Student: Which surface of the target does this nanobody cover?

Tutor: A patch of strand, loop and helix residues, many of them acidic, on an Immunity 22 family protein from Bacillota. Every structure and binding outcome we discuss comes from computational prediction, not measurement.

Student: Here is the target, possibly one domain of the protein: MEKQGWVSVWLGNINDEDSIGEYVDLTYDEDGESVPSQFFIDFKIDVDETDEDTIEKEVYKNSSSDIATLLDGCSYEEIVIPKIQKSINLKKSYNAVILIYNFQYQNEISSTGAFDFITATNYE

And the starting nanobody: EVQLVESGGGVVQPGGSLRLSCAASGFTLSDYAMYWYRQAAGIERELIASINHRGRTDYVDSVKGRFTISRDNSENTMYLQMNSLRAEDTGLYYCARGRGKIGRARAFVEYWGQGTLVTVSS

A model of the two together, with the target as the first chain:
Amino acid sequence: MEKQGWVSVWLGNINDEDSIGEYVDLTYDEDGESVPSQFFIDFKIDVDETDEDTIEKEVYKNSSSDIATLLDGCSYEEIVIPKIQKSINLKKSYNAVILIYNFQYQNEISSTGAFDFITATNYE
Amino acid sequence: EVQLVESGGGVVQPGGSLRLSCAASGFTLSDYAMYWYRQAAGIERELIASINHRGRTDYVDSVKGRFTISRDNSENTMYLQMNSLRAEDTGLYYCARGRGKIGRARAFVEYWGQGTLVTVSS
Repeated sequence: MEKQGWVSVWLGNINDEDSIGEYVDLTYDEDGESVPSQFFIDFKIDVDETDEDTIEKEVYKNSSSDIATLLDGCSYEEIVIPKIQKSINLKKSYNAVILIYNFQYQNEISSTGAFDFITATNYE
Repeated sequence: EVQLVESGGGVVQPGGSLRLSCAASGFTLSDYAMYWYRQAAGIERELIASINHRGRTDYVDSVKGRFTISRDNSENTMYLQMNSLRAEDTGLYYCARGRGKIGRARAFVEYWGQGTLVTVSS
């Protein structure tokens, strides 16, 4: 759901920047309407509840199970990283991150494709 | 105090080139995600290019292959090299600084320059 001051976080494993771009990035049809990417389809995220300009994504060469490494440099990292570190212990290593700001993911799908939903937290 | 000052705008014929500069003060430009936006008359500002603190660049499809974002850390300055200019490239060009340091979030702009005008006319 659209929710000001919240960020939803996914972690996954994917090959490179082109692959994460193809997975996440919205496209537009001939009428200018946004077309959901496979990421939005997989997690049943309504594009209209999101602002694509608040989506952050990154792929690393090496995988890690450390939250601070995976979220390094994200917007509001000084708030987001400590909050997630306190509440989440990763069971896997990941090399990729997707964040949607001003959005609280509430669907029951926690894992699909190469990505797992990790948490949503308040960054304000 | 954070300031961004654009320069290098002007009048150019279609197919021509311009190089825009964004001089930053009050912070180290290479520590942040930096952006170029443009605004045509009567239209919302649109993001056209970005560079993050690791030097990774991204472009919208309409400028890919024609525009190049870069920076010079010793001069604390970002550039936009614009080649093969078209009439639809006419507009006011802004540089911007993001909230994040390594940030891939192009949406969280904290600071804007005042803009430099580019006119592409025959």

Numbering is sequential along each chain, not by an antibody scheme, and all mutations are in the binder. What does A107N in CDR3 do?

Tutor: It scores below the parent sequence, our best so far. Binder Ala107 makes a backbone-to-backbone hydrogen bond with target Asp53. With asparagine, no reliable binding arrangement emerges, so the cause is unclear.

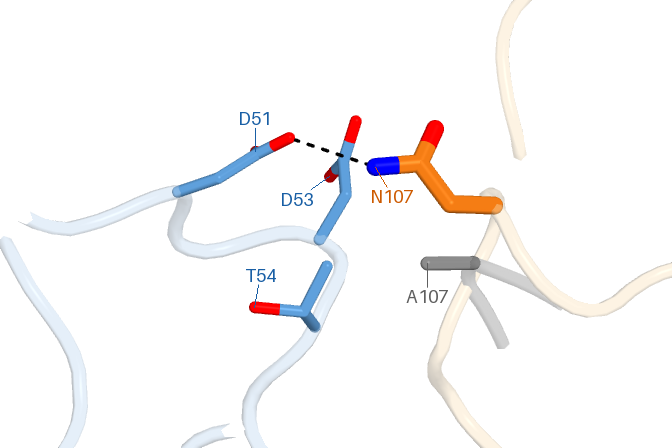
A107N near target Asp51, Asp53 and Thr54, with the old side chain gray, the new one orange and target residues blue. Here and below, any dashes link polar atoms that lie close in one sampled model; the text counts only contacts that most of the models share.

Student: What about R56K in CDR2?

Tutor: Predicted affinity is about the same, so arginine stays. Both side chains form salt bridges with target Glu17 and Glu58. Lysine shifts its packing from Glu17 to Glu58 and hydrogen-bonds to the target's Val59 backbone. Either positive group seems to serve.

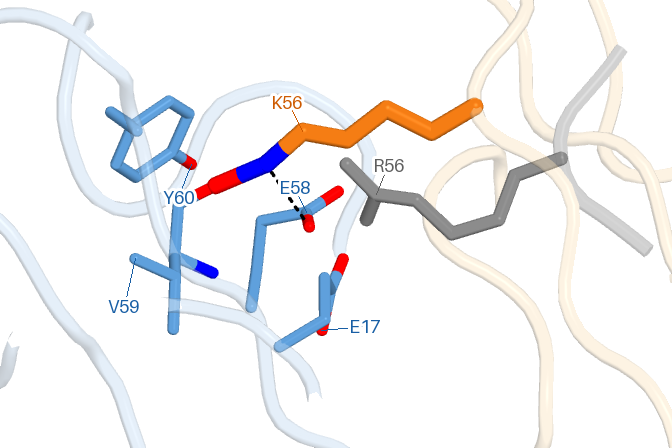
R56K with target Glu17, Glu58, Val59 and Tyr60.

Student: And I102K in CDR3?

Tutor: The calculation disfavors it. Binder Ile102 rests against target Gly73, whereas the lysine design cannot be placed with confidence. This spot may prefer a nonpolar side chain.

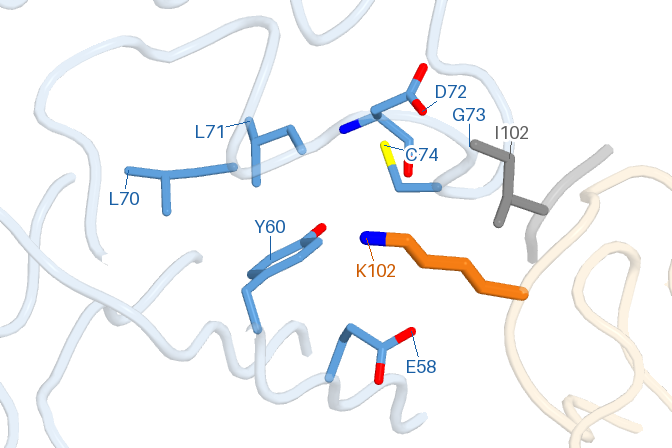
I102K, laid onto the earlier design's pose, near target Glu58, Gly73 and Cys74.

Student: How does R104K in CDR3 fare?

Tutor: It scores level with the parent sequence and isn't kept. Binder Arg104 packs against target Lys57 and Glu58, hydrogen-bonding to the former's backbone and forming a salt bridge with the latter. Lysine loses these contacts and sits near Lys57's like charge. Binder Ile102 gains packing on Glu58, which may compensate.

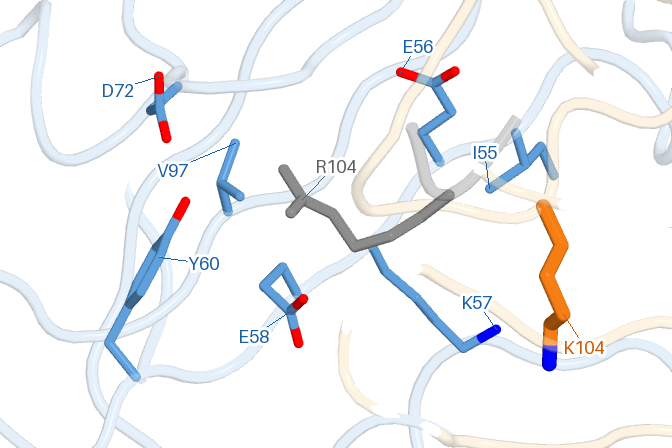
R104K with target Glu56, Lys57 and Glu58.

Student: What happens with H53R in CDR2?

Tutor: Predicted affinity is much higher, and this becomes the parent sequence. Binder His53 has no steady target contact. Arginine forms salt bridges with target Glu58 and Asp72 and hydrogen-bonds to the Asp72 backbone, probably thanks to its length and dependable positive charge. Binder Ile102 also gains packing on Glu58, while binder Arg56 loses its bridge there.

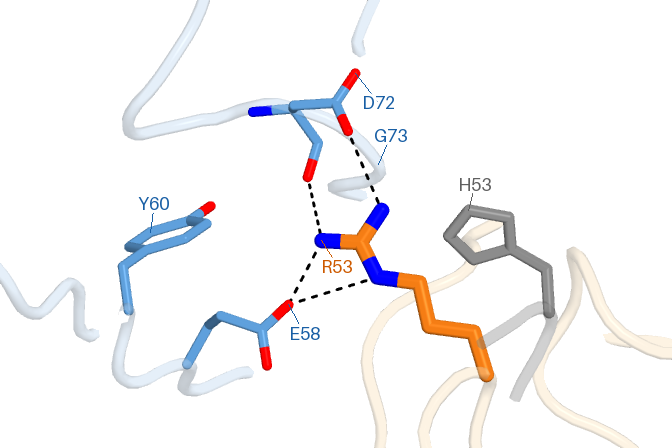
H53R with target Glu58, Tyr60, Asp72 and Gly73.

Student: And G100L in CDR3?

Tutor: It scores far below the new parent sequence. The backbone of binder Gly100 hydrogen-bonds to target Ser75, and leucine leaves the complex uncertain. A side chain might crowd the site or distort the loop.

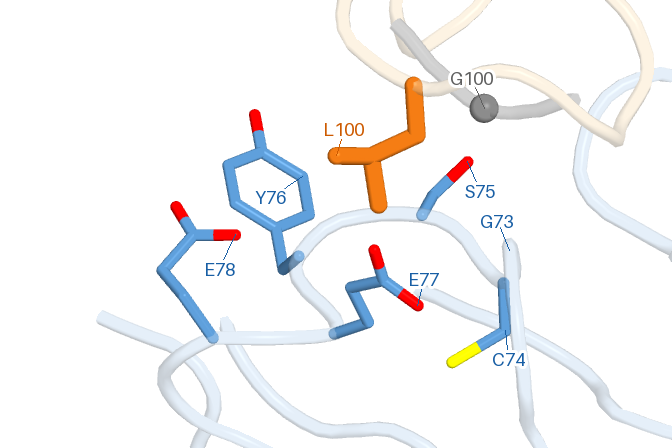
G100L with target Gly73 through Glu78.

Student: What does A105V in CDR3 do?

Tutor: Predicted affinity is lower. Binder Ala105 sits against target Glu56, but valine only grazes target Asp53 and Ile55, and binder Ala107 loses its packing on Asp53. The branched side chain may displace this stretch of loop.

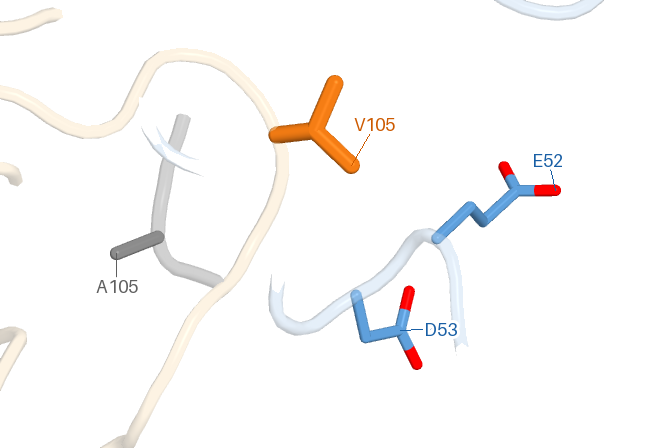
A105V near target Glu52 and Asp53, with the old binder laid onto the new pose.

Student: How about G100Y?

Tutor: It is strongly disfavored by the calculation. Where glycine bonds to target Ser75, tyrosine gives no trustworthy model. Together with leucine, this suggests the position tolerates bulk poorly or needs glycine's backbone freedom.

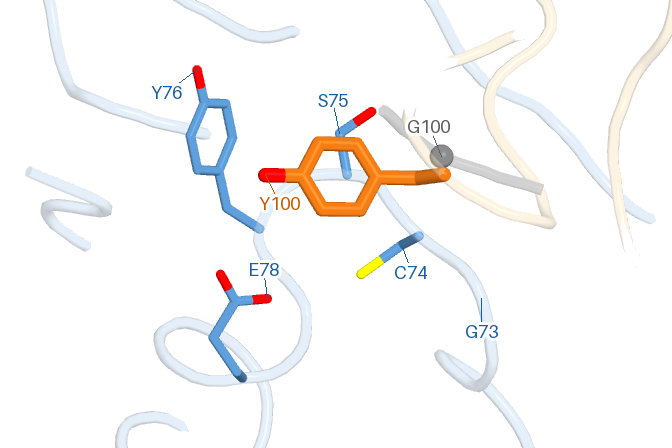
G100Y with target Gly73, Ser75, Tyr76 and Glu78.

Student: And F108V in CDR3?

Tutor: That design scores far below the parent sequence. Binder Phe108 nestles against target Ser75, Tyr76, Tyr101 and Tyr123, while valine reaches only Ser75. Being hydrophobic is apparently insufficient without the ring's reach into the tyrosine cluster.

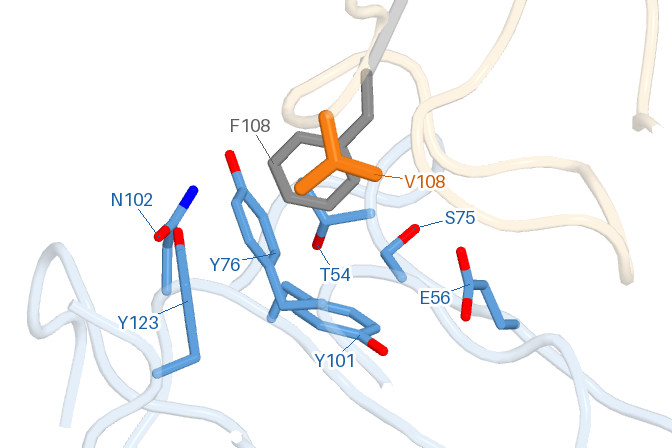
F108V with target Ser75, Tyr76, Tyr101 and Tyr123.

Student: What about K101N in CDR3?

Tutor: Predicted affinity is much lower. Both residues pack against target Gly73 and share a backbone hydrogen bond with it, so local contacts don't explain the result. Elsewhere, binder Arg53 loses its links to target Glu58 and the Asp72 backbone. That may outweigh new contacts from binder Arg54 to target Tyr60 and from binder Arg56 to Glu58.

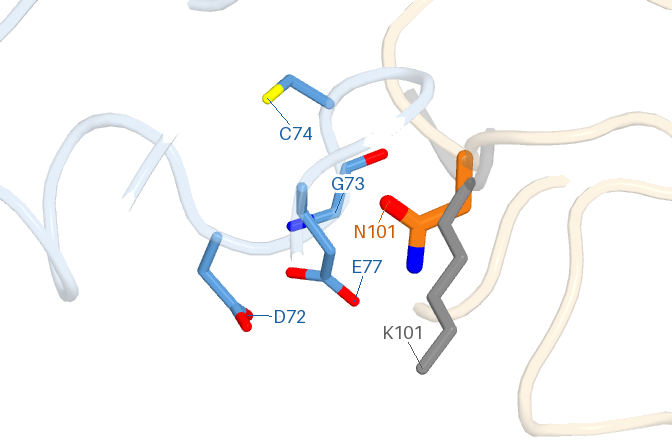
K101N with target Asp72, Gly73, Cys74 and Glu77.

Student: How does R99Y in CDR3 fare?

Tutor: The calculation strongly disfavors it. Tyrosine preserves binder Arg99's packing against target Ser75 and Tyr76 but loses the salt bridge to target Glu78, which points to charge as the important feature.

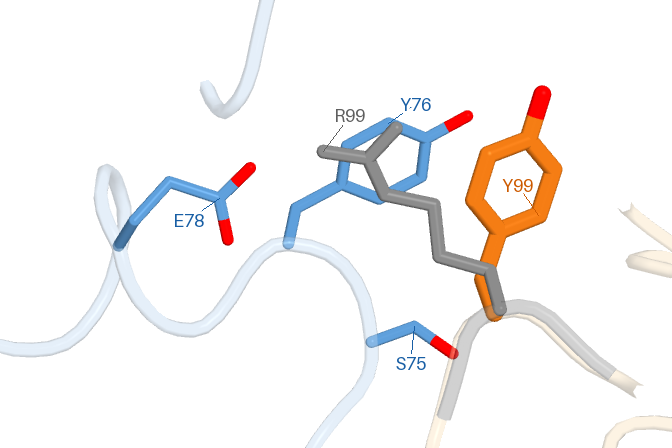
R99Y with target Ser75, Tyr76 and Glu78.

Student: And R56D?

Tutor: It scores below the parent sequence. There, binder Arg56 lies against target Glu17 and pairs with target Asp18. Aspartate instead puts negative charge near target Glu17 and Glu58. Repulsion is the likely cost, despite a new salt bridge from binder Lys101 to target Glu77.

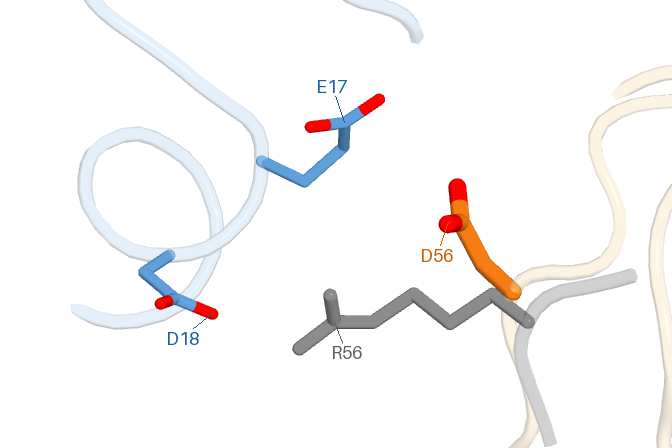
R56D with target Glu17 and Asp18.

Student: What does F108R do?

Tutor: Predicted affinity is far lower. Phenylalanine's fit against the target's tyrosines gives way to an uncertain complex. Taken with valine, this suggests the site wants a side chain that is both large and nonpolar.

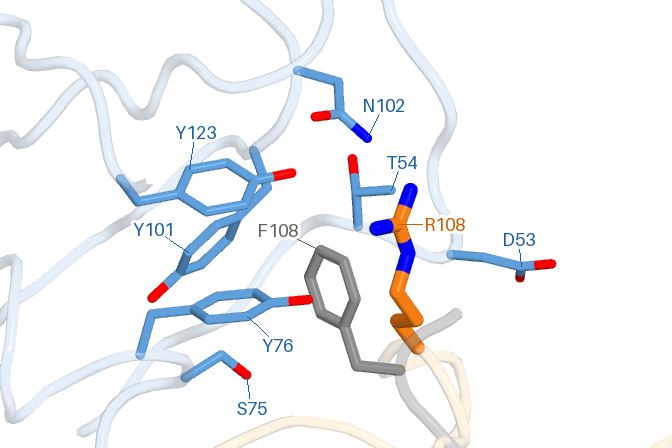
F108R with target Ser75, Tyr76, Tyr101 and Tyr123.

Student: What about A107N, now with H53R present?

Tutor: Again the calculation disfavors it. Asparagine hydrogen-bonds to target Asp51 and touches target Thr54, but alanine's packing and backbone hydrogen bond with target Asp53 disappear. The new contacts seem a poor exchange.

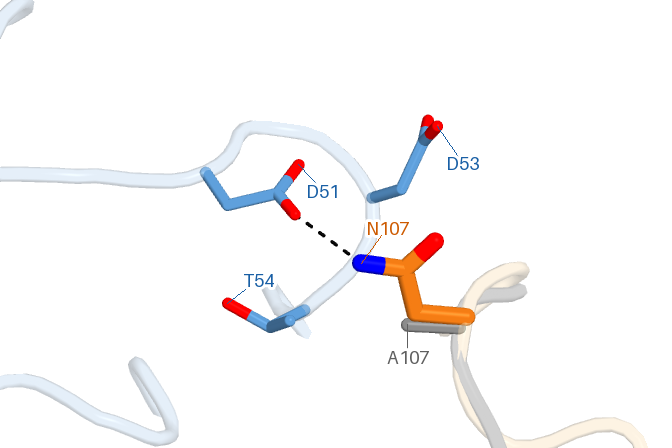
A107N with target Asp51, Asp53 and Thr54.

Student: And R106L in CDR3?

Tutor: It scores far above the parent sequence and is carried forward. Binder Arg106 forms salt bridges with target Glu52 and Asp53. Leucine gives these up, keeps the backbone hydrogen bond to Asp53 and packs against that residue. Binder Ala105 gains packing on target Thr54 and binder Asn52 a hydrogen bond to target Glu17, while binder Ile102 leaves target Glu56. Salt bridges exposed to water often contribute little, and leucine may seat the loop better.

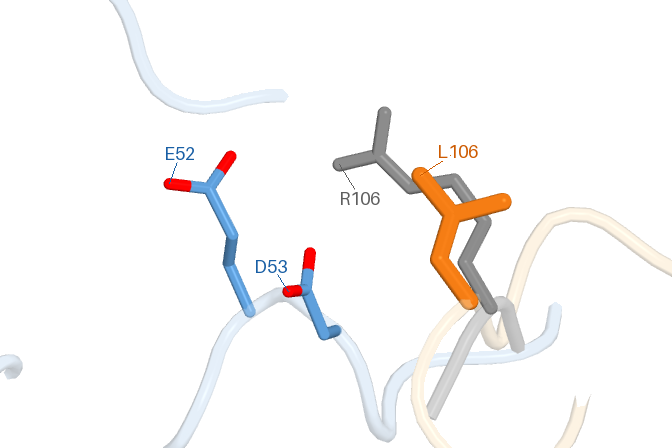
R106L with target Glu52 and Asp53.

Student: How does R99Y fare on this parent sequence?

Tutor: Predicted affinity is again much lower. Tyrosine packs against target Ser75 as well as Tyr76, and even hydrogen-bonds to target Glu78, but that neutral contact apparently cannot replace arginine's salt bridge.

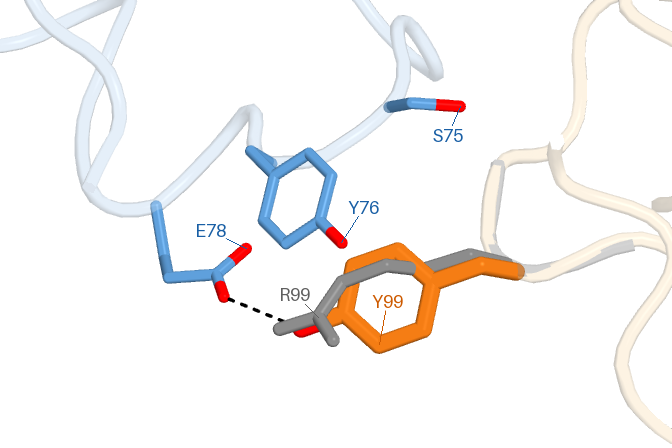
R99Y beside target Ser75, Tyr76 and Glu78.

Student: Which design is best overall?

Tutor: H53R+R106L, which scores far above the start and has a confidently predicted interface. Its sequence is: EVQLVESGGGVVQPGGSLRLSCAASGFTLSDYAMYWYRQAAGIERELIASINRRGRTDYVDSVKGRFTISRDNSENTMYLQMNSLRAEDTGLYYCARGRGKIGRALAFVEYWGQGTLVTVSS

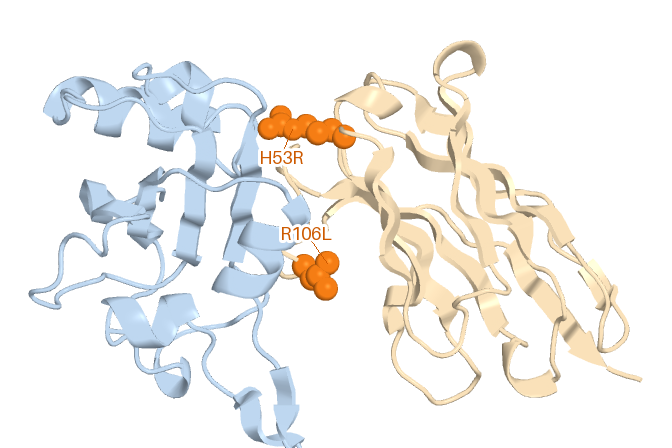
The final complex, target pale blue and binder pale orange, with the H53R+R106L side chains as orange spheres.

Student: So what does this target want from a binder?

Tutor: The predictions favor positive charge in CDR2, where binder Arg53, Arg54 and Arg56 meet target Glu17, Asp18, Glu58 and Asp72. In CDR3, they favor binder Arg99 for target Glu78, and the ring of binder Phe108 for the target's tyrosines.

They also favor close backbone contact. Binder Gly100, Lys101 and Ile102 follow the target loop from Gly73 to Ser75, while binder Ala105, Leu106 and Ala107 offer nonpolar side chains around target Asp53 and Thr54.

On the binder, the calculations argue against bulk at 100, larger replacements at 105 and 107, asparagine at 101, negative charge at 56, and losing the charge at 99 or the ring at 108. Nor does positive charge help everywhere on this acidic surface: isoleucine is favored over lysine at 102, and leucine over arginine at 106.